# Mutational analysis of an antibody Fv designed against cystatin-B

The target was cystatin-B from Cyprinoidei.

Target sequence: MPGGFTSVRPVTPEVTNICLKVKSDIEEKAGTNFEVYTPLSFASQVVQGTNYRVKVNVGGDACVHAMIFEALPVYGGKLTVTRVQYPKSLCDPLIRF

Starting Fv, with heavy (HC) and light (LC) chains each numbered sequentially: VH: QVQLVQSGAEVKKPGSSVKVSCKASGGSVSDFVVSWVRQAPGQGLEWMGWILLIVDTTNYAQKFQGRVIITADESSNTAYMELNSLKSEDTAVYYCAKVGVDYEESSKSDAIEWLDIWGQGTMVTVSS VL: DIVLTQTPLSLPVSLGDQASISCRSSQSLVYSNGNNSLHWYLQKPGQSPKLLIYKASTRASGVPDRFSGSGSGTDFTLKISRVEAEDLGVYFCSQWLESTPVTFGAGTKLELK

This is the structural model for those sequences.
Amino acid sequence: MPGGFTSVRPVTPEVTNICLKVKSDIEEKAGTNFEVYTPLSFASQVVQGTNYRVKVNVGGDACVHAMIFEALPVYGGKLTVTRVQYPKSLCDPLIRF
Amino acid sequence: QVQLVQSGAEVKKPGSSVKVSCKASGGSVSDFVVSWVRQAPGQGLEWMGWILLIVDTTNYAQKFQGRVIITADESSNTAYMELNSLKSEDTAVYYCAKVGVDYEESSKSDAIEWLDIWGQGTMVTVSS
Amino acid sequence: DIVLTQTPLSLPVSLGDQASISCRSSQSLVYSNGNNSLHWYLQKPGQSPKLLIYKASTRASGVPDRFSGSGSGTDFTLKISRVEAEDLGVYFCSQWLESTPVTFGAGTKLELK
Repeated sequence: MPGGFTSVRPVTPEVTNICLKVKSDIEEKAGTNFEVYTPLSFASQVVQGTNYRVKVNVGGDACVHAMIFEALPVYGGKLTVTRVQYPKSLCDPLIRF
Repeated sequence: QVQLVQSGAEVKKPGSSVKVSCKASGGSVSDFVVSWVRQAPGQGLEWMGWILLIVDTTNYAQKFQGRVIITADESSNTAYMELNSLKSEDTAVYYCAKVGVDYEESSKSDAIEWLDIWGQGTMVTVSS
Repeated sequence: DIVLTQTPLSLPVSLGDQASISCRSSQSLVYSNGNNSLHWYLQKPGQSPKLLIYKASTRASGVPDRFSGSGSGTDFTLKISRVEAEDLGVYFCSQWLESTPVTFGAGTKLELK
């Protein structure tokens, strides 16, 4: 299924680590720092890397939705936060921006 | 499904430049690699270079290094190939193509890529 | 650069014939996971090339099952079980190993006798 996002599923250790690595970039785009930062779920899309659309709980019912691109090693392997939606609620569906 | 529509045919004089456009629909030009390939009349295919806009990275075939500039613009969803210092040998049909990719998460360094969706081609004729 | 040698360069056929096209690579195109970075394109008269087969043997979407690709490493074959008029044109093999320059075979013209 090249080119489409997968269904939403719970985060893996790898996706959790990706979210942790880009926390400050997400905070910058959201305009605030998060004392609570718990990745919950994601969908992914294969391109010349992987686009991750993630839901991260940031305390109580509050969430952030973010788009994170992880380039393939041949393209440098860099993580780039491309979009952030904040505030979101826990029940807000993780859909395409 | 991604589609690529290229700009129209051009006639150019030697020493001038041409800029061919490649407009994407059904996907964002920033999300995939756009590659450029040309075909001289009656000849085979020759790779020119590619761009991956989301990480602002380009790669050019050595033959065209210094003469080719490949760019993309997210707001117009369009990739461009500019070829400078044109010679009669540059007479060709120029194609853009979306690069397809397949890899396993456990072996990302073994990614396989191909020219998935092609534009319709742009004839560039260089004559005096 | 990796050289791809196609044989034959011209393949005259009658409709309904089997056709077989060879592509030989100057170096191995197989990764350790068994996948091959070898692809086939068909360029019909007056048209752009179109993807036919990728990863040596996987048919692109919408490609009829009369097309099949096989081979691994350096020797690859494209077969057409029953040639139809819409199959006429030039077939190119191509490789894109590990971000090396993309190269193409010279093409095989499938044409009516």

All structures and effects on binding described here came from computation rather than experiment.

## 1. HC V101I/Y103E

HC V101I/Y103E was expected to reduce affinity relative to the starting design. In CDR-H3, HC Val101 had packed against target Val47 and Gln48, while HC Tyr103 lay on target Val46 and Leu72 and hydrogen-bonded to Thr50 and the Gly49 backbone. The variant could not be docked reliably. Glutamate may have suited this largely nonpolar patch poorly, although the two mutations were not separated.

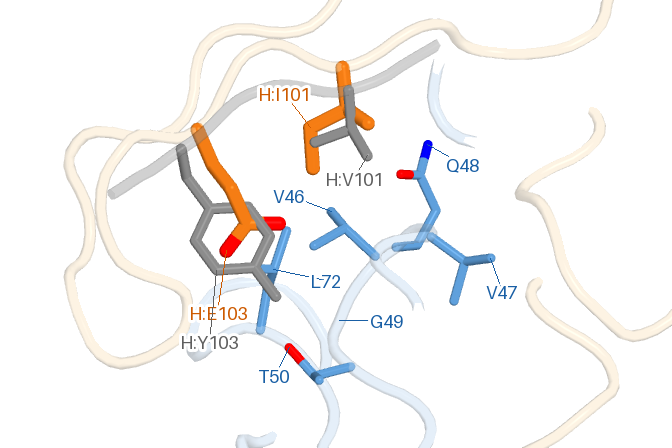
HC V101I/Y103E near target Val46, Val47, Gln48 and Leu72, with old side chains gray, new ones orange and target residues blue. Dashes in these pictures mark polar contacts in a single prediction; the text follows the consensus of the predictions, so the two can differ.

## 2. HC E113Y with LC S99I

Combining HC E113Y with LC S99I was predicted to be harmful. HC Glu113 had hydrogen-bonded to target Gln48 and Tyr75, and LC Ser99, in CDR-L3, had only grazed target Val74. Both replacements added bulk and might have crowded the interface, but the variant's placement was too uncertain to tell.

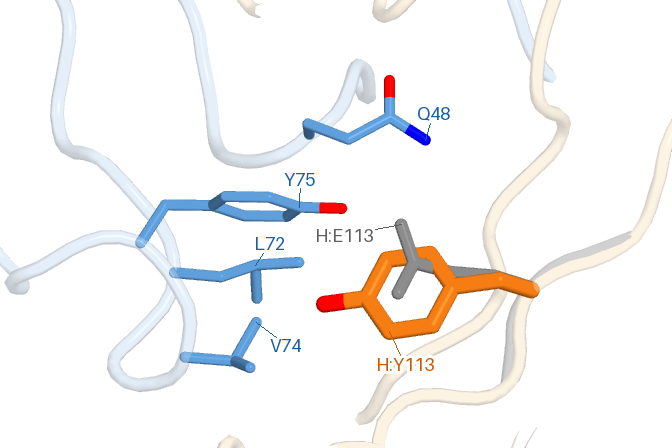
HC E113Y, overlaid on the earlier pose, near target Gln48 and Tyr75.

## 3. HC K108L/E113Y

The HC K108L/E113Y variant was expected to be a weaker binder. HC Lys108 had formed salt bridges with target Glu14 and Glu70 while resting against Leu72 and Pro73. Leucine could offer nonpolar contact but no charge. No dependable pose emerged, and Tyr113 may have shared the responsibility.

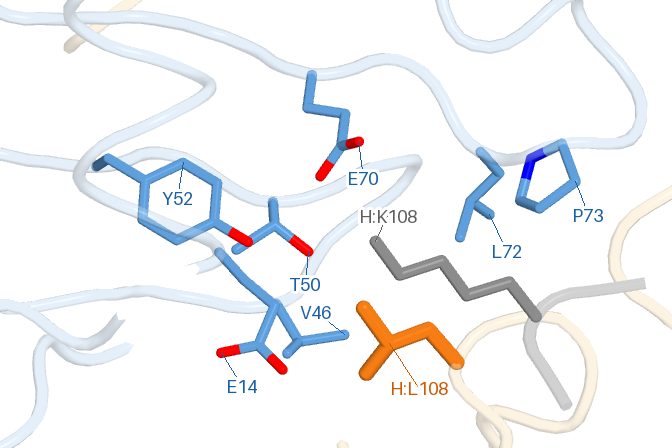
HC K108L near target Glu14, Glu70, Leu72 and Pro73.

## 4. HC I54L/G100L

A reduction in affinity was expected for HC I54L/G100L. HC Ile54, in CDR-H2, had packed on the target's strand residues Phe69 and Thr82, and HC Gly100 had brushed target Gln48. The new arrangement was unresolved. Leucine's different branching at 54 or its added volume at 100 could have disturbed the fit.

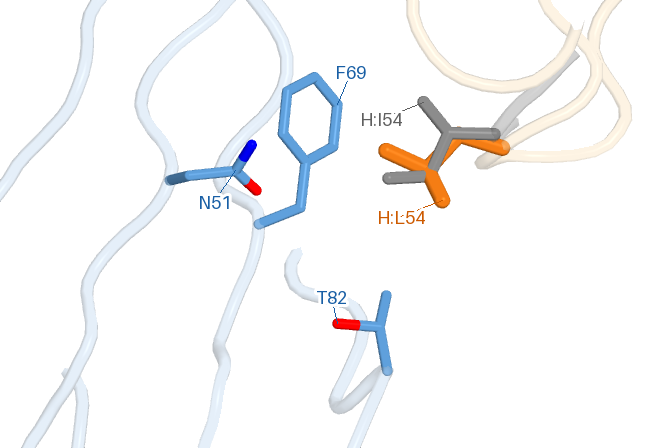
HC I54L near target Phe69 and Thr82.

## 5. HC D31Y/Y103W

HC D31Y/Y103W was predicted to be harmless but no better, and was not retained. In CDR-H1, HC Tyr31 packed against target Asn51 and Phe69, where aspartate had made only glancing contacts. HC Trp103 still covered target Val46 and Leu72, but exchanged tyrosine's hydrogen bonds for one to the Val47 backbone. HC Glu113 lost its bond to target Gln48 and its packing on Tyr75, so gains and losses may have cancelled.

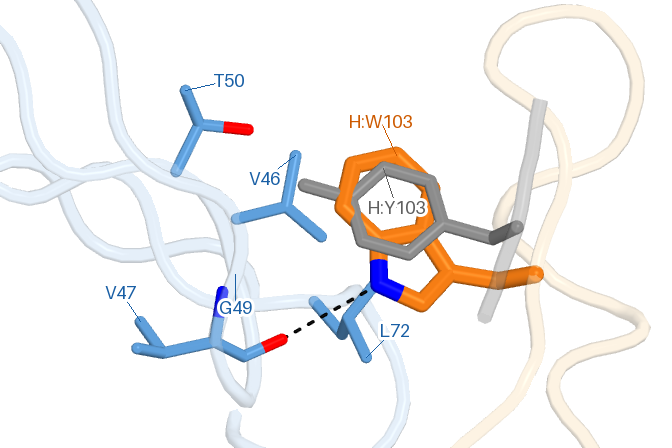
HC Y103W near target Val46, Val47, Gly49 and Leu72.

## 6. HC V101R with LC E98G

HC V101R with LC E98G was expected to enhance affinity, and this design became the current lead. HC Arg101 reached target Val46 and Leu72, kept contact with Gln48 and hydrogen-bonded to the Val47 backbone, which valine's side chain could not do. LC Gly98 lightly touched target Val74, whereas glutamate had had no persistent partner.

The pose also shifted. HC Tyr103 gained target Met1 and Pro2, HC Leu52 moved from target Gln48 to Phe69, and the hydrogen bonds from HC Val99 to target Gln48 and HC Tyr103 to target Gly49 disappeared. Arginine's reach offered a plausible explanation, but neither mutation was tested alone.

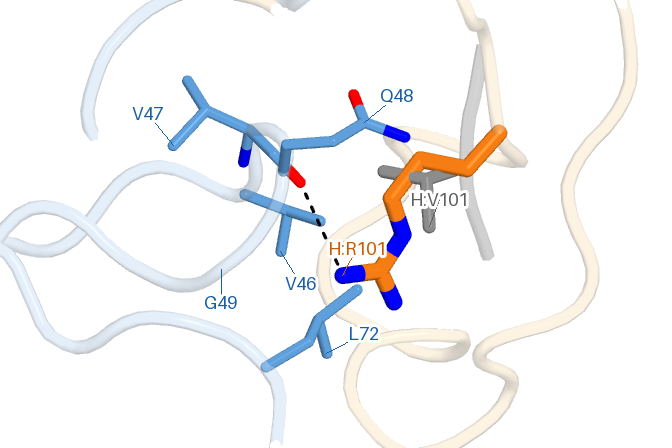
HC V101R near target Val46, Val47, Gln48 and Leu72.

## 7. HC T57P/Y103L

Against the new lead, HC T57P/Y103L was predicted to be very harmful. HC Tyr103 had covered target Met1, Pro2, Val46 and Val47 and hydrogen-bonded to Gln48, while HC Thr57 had merely skimmed target Tyr75. Leucine offered less surface and no hydroxyl, and proline might have distorted CDR-H2, though no trustworthy pose was available to check either idea.

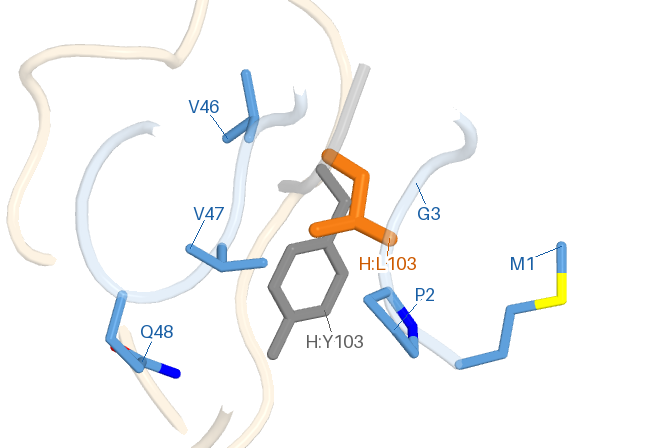
HC Y103L near target Met1, Pro2, Val46 and Val47.

## 8. HC E113Q

On its own, HC E113Q was expected to yield a weaker binder. Glutamine preserved the approximate shape of HC Glu113 but neutralized it and replaced an acceptor oxygen with a donor group. This may have upset the hydrogen bonds to target Gln48 and Tyr75 without adding nonpolar surface in return. The variant's own contacts remained undetermined.

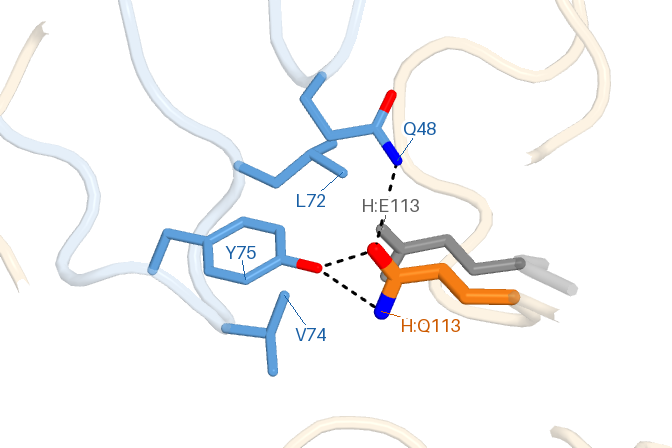
HC E113Q near target Gln48 and Tyr75.

## 9. HC R101N/Y103W

HC R101N/Y103W was expected to reduce affinity sharply, and the model did not settle on a binding mode. Asparagine was probably too short to span target Val46, Gln48 and Leu72 as HC Arg101 had. Tryptophan at HC 103 had been tolerated in trial 5, but with a different partner mutation and before the pose shifted, so it could not be excluded as a cause.

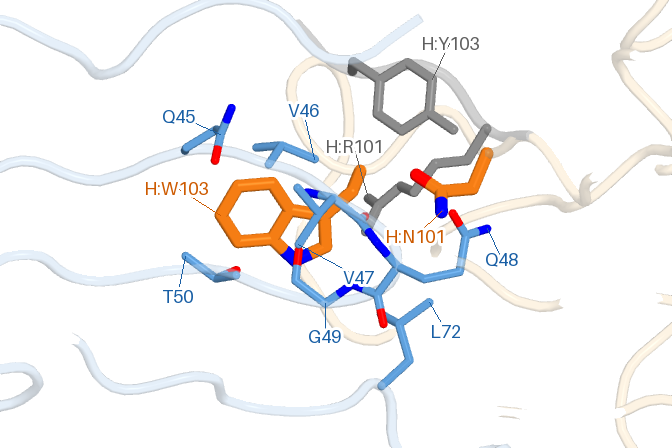
HC R101N/Y103W, overlaid on the earlier pose, near target Val46, Val47, Gln48 and Leu72.

## 10. HC V99Y

The single mutation HC V99Y was predicted to be helpful and was carried forward. Like valine, the tyrosine made only marginal contact with target Gln48 and Tyr75, so its effect appeared indirect. HC Thr57 gained a hydrogen bond to target Lys78, HC Arg101 gained one to the target Gly49 backbone, and HC Glu113 packed on target Leu72. HC Val33 and Leu52 lost their packing on target Gln48 and Phe69, respectively. The larger ring may have repositioned the surrounding loops.

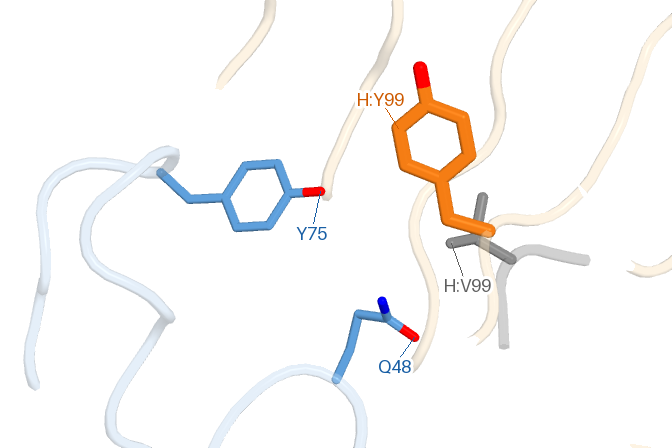
HC V99Y near target Gln48 and Tyr75.

## 11. HC D102G/A111P

With HC D102G/A111P, the Fv was expected to be a much weaker binder. HC Asp102 had scarcely met target Val46, whereas HC Ala111 had packed on target Leu72. Glycine loosens a backbone and proline constrains it, so either could have reshaped CDR-H3. No reliable complex was obtained.

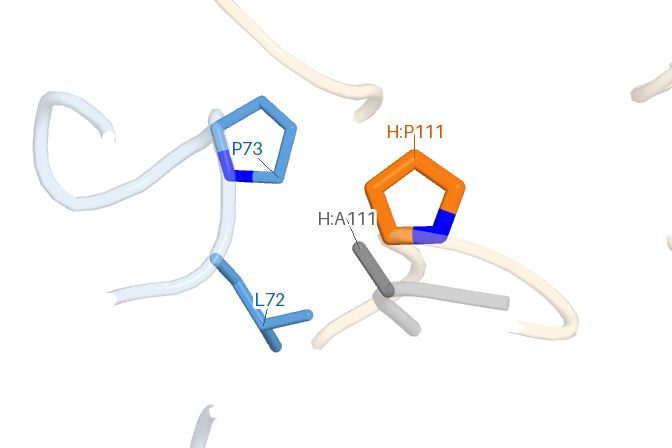
HC A111P near target Leu72 and Pro73.

## 12. HC S106T/E113I

HC S106T/E113I was expected to enhance affinity and became the current lead. Neither serine nor threonine at HC 106 held a lasting target contact. HC Ile113 kept the packing on target Tyr75 but gave up glutamate's hydrogen bonds and its contact with Leu72. HC Tyr99 now packed on target Tyr75 too, and HC Leu52 and Val55 engaged target Phe69 and Thr80, respectively.

Nonpolar packing apparently outweighed the losses, which included hydrogen bonds from HC Arg101 to target Gly49 and HC Tyr103 to target Gln48. A contribution from Thr106 remained possible.

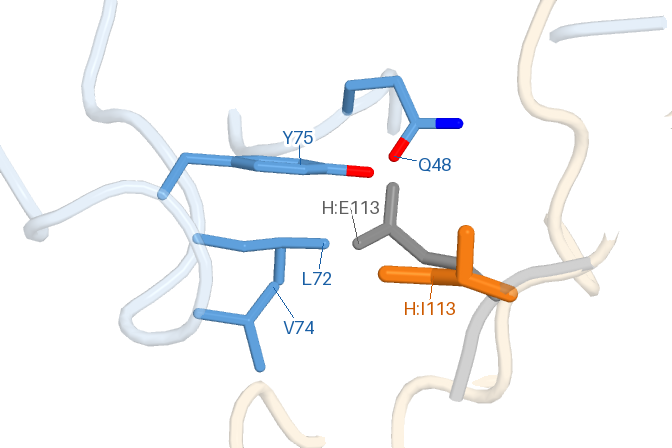
HC E113I near target Gln48, Leu72 and Tyr75.

## 13. HC R101H/K108Y

A large drop in affinity was expected from HC R101H/K108Y. The mutations put rings in place of two long, positive side chains: HC Arg101, bonded to the target Val47 backbone, and HC Lys108, paired with target Glu14 and Glu70. Although the pose was indeterminate, the loss of those salt bridges would have been consistent with trial 3.

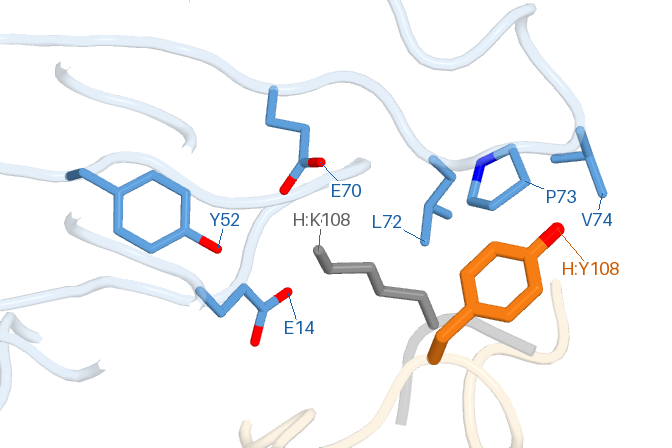
HC K108Y, overlaid on the earlier pose, near target Glu14, Glu70 and Leu72.

## 14. HC G100N/I113M

HC G100N/I113M was predicted to be severely harmful and could not be placed with confidence. Asparagine added a side chain at HC 100, beside target Gln48, while flexible methionine replaced the branched isoleucine lying against target Tyr75. Either change might have unsettled the loop.

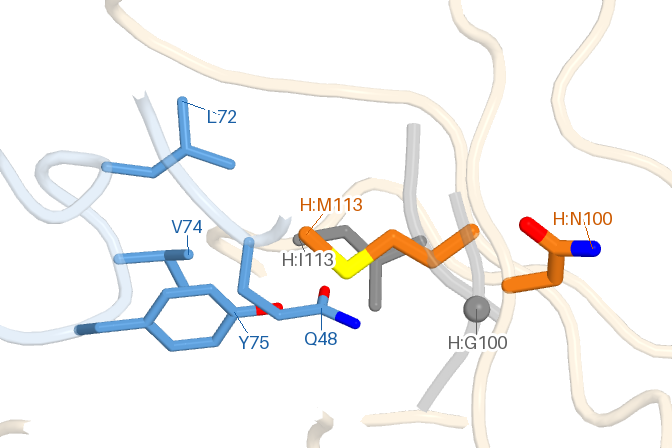
HC G100N/I113M near target Gln48 and Tyr75.

## 15. HC G100T

HC G100T alone was expected to give a far weaker binder. Threonine touched target Gln48 as faintly as glycine had. HC Arg101 regained target Leu72, but HC Leu52 lost target Phe69 and HC Tyr99 lost target Tyr75. These modest changes did not fully explain so large a penalty. Together with trials 4 and 14, the result suggested that CDR-H3 needed glycine's small size or backbone freedom here.

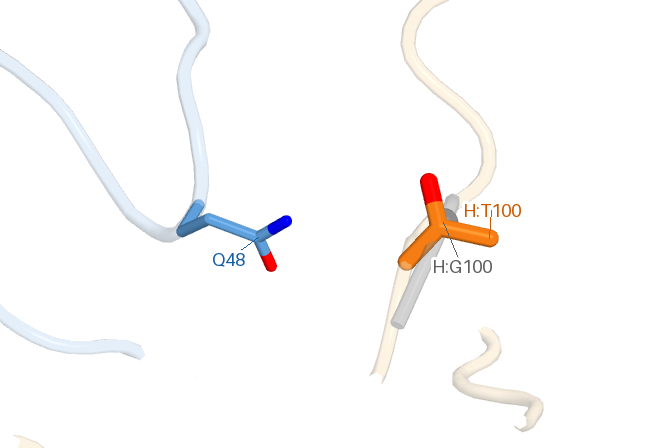
HC G100T near target Gln48.

## 16. HC I54Y/Y103I

The pair HC I54Y/Y103I was expected to reduce affinity greatly. It put a bulky ring where HC Ile54 had fitted against target Phe69 and Thr82, and removed the ring with which HC Tyr103 had covered target Met1, Pro2, Val46 and Val47. Without a credible pose, the effect could not be traced to particular contacts.

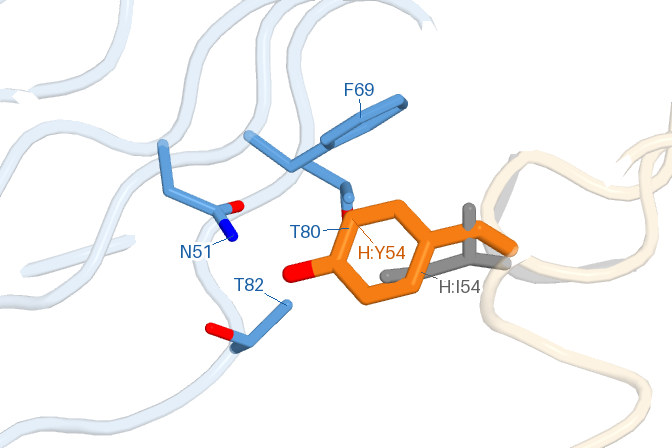
HC I54Y, overlaid on the earlier pose, near target Phe69, Thr80 and Thr82.

## 17. HC Y103I

By itself, HC Y103I was predicted to be harmful. Isoleucine packed on target Pro2, Gly3 and Val46 but no longer covered Met1 or Val47. HC Thr57 lost its bond to target Lys78 and HC Ile113 left target Tyr75, and new contacts from HC Val55 and Arg101 evidently did not compensate. The penalty was smaller than in trial 16, implying that Tyr54 had added a cost of its own.

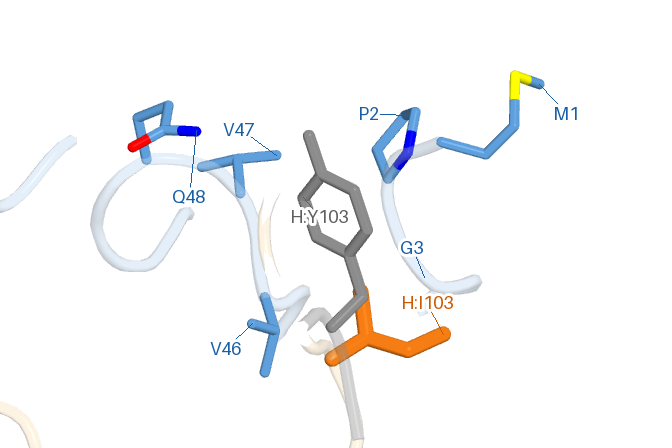
HC Y103I near target Met1, Pro2, Gly3, Val46 and Val47.

## 18. LC W96G/L97Y

LC W96G/L97Y was expected to be a considerably weaker binder. LC Trp96 had packed against target Val74 and Tyr75, whereas LC Leu97 had no consistent contact. Removal of the indole ring was the likelier cause, but the mutations were coupled and the variant's pose was uncertain.

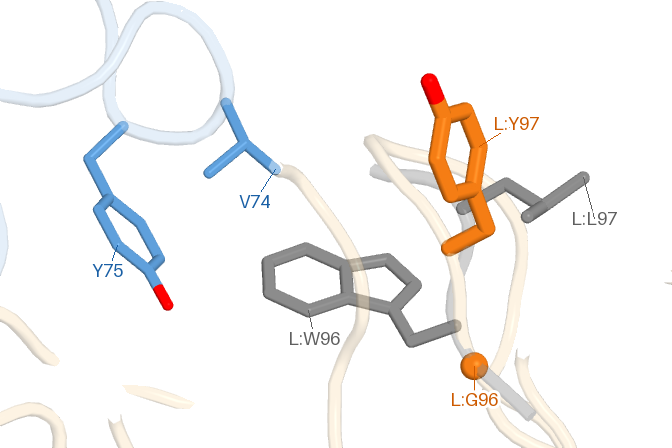
LC W96G/L97Y near target Val74 and Tyr75.

## The best design and the target's preferences

The best design came from trial 12 and carried HC V99Y/V101R/S106T/E113I and LC E98G. Its interface was modelled with confidence, and it was expected to be a much stronger binder than the starting Fv.

Final sequence: VH: QVQLVQSGAEVKKPGSSVKVSCKASGGSVSDFVVSWVRQAPGQGLEWMGWILLIVDTTNYAQKFQGRVIITADESSNTAYMELNSLKSEDTAVYYCAKYGRDYEETSKSDAIIWLDIWGQGTMVTVSS VL: DIVLTQTPLSLPVSLGDQASISCRSSQSLVYSNGNNSLHWYLQKPGQSPKLLIYKASTRASGVPDRFSGSGSGTDFTLKISRVEAEDLGVYFCSQWLGSTPVTFGAGTKLELK

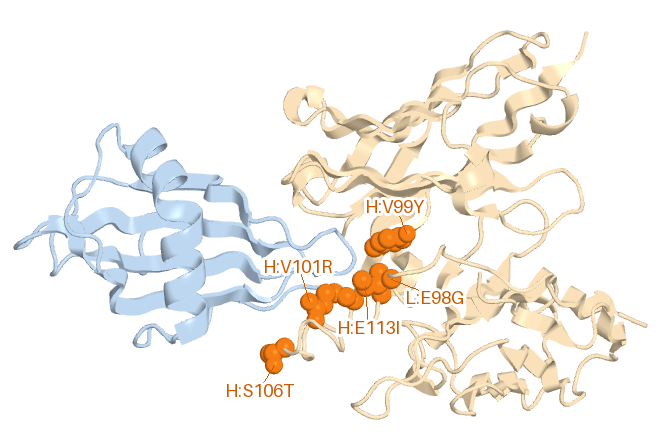
The final complex, with the target pale blue, the binder pale orange and side chains that differ from the start as orange spheres.

The predictions favored aromatic and aliphatic side chains around target Tyr75, supplied by HC Val33, Trp50, Leu52, Tyr99 and Ile113 and LC Trp96. On the target's strand surface, they favored aliphatic HC Leu52, Ile54 and Val55 against Phe69, with HC Thr57 hydrogen-bonding to nearby target Lys78. Target Met1, Pro2, Val46 and Val47 were best served by the broad ring of HC Tyr103.

Two long, positive side chains also appeared to suit this target: HC Arg101, reaching the target Val47 backbone, and HC Lys108, pairing with target Glu14 and Glu70. Target Gln48 hydrogen-bonded to the backbone of HC Tyr99, and target Leu72 was covered by HC Lys108 and the small Ala111.

The clearest changes to avoid, because they were tested singly, were threonine for HC Gly100, isoleucine for HC Tyr103 and glutamine at HC 113. Paired mutations also argued, less directly, against enlarging HC Ile54, introducing prolines into the loops, or removing HC Arg101, HC Lys108 or LC Trp96.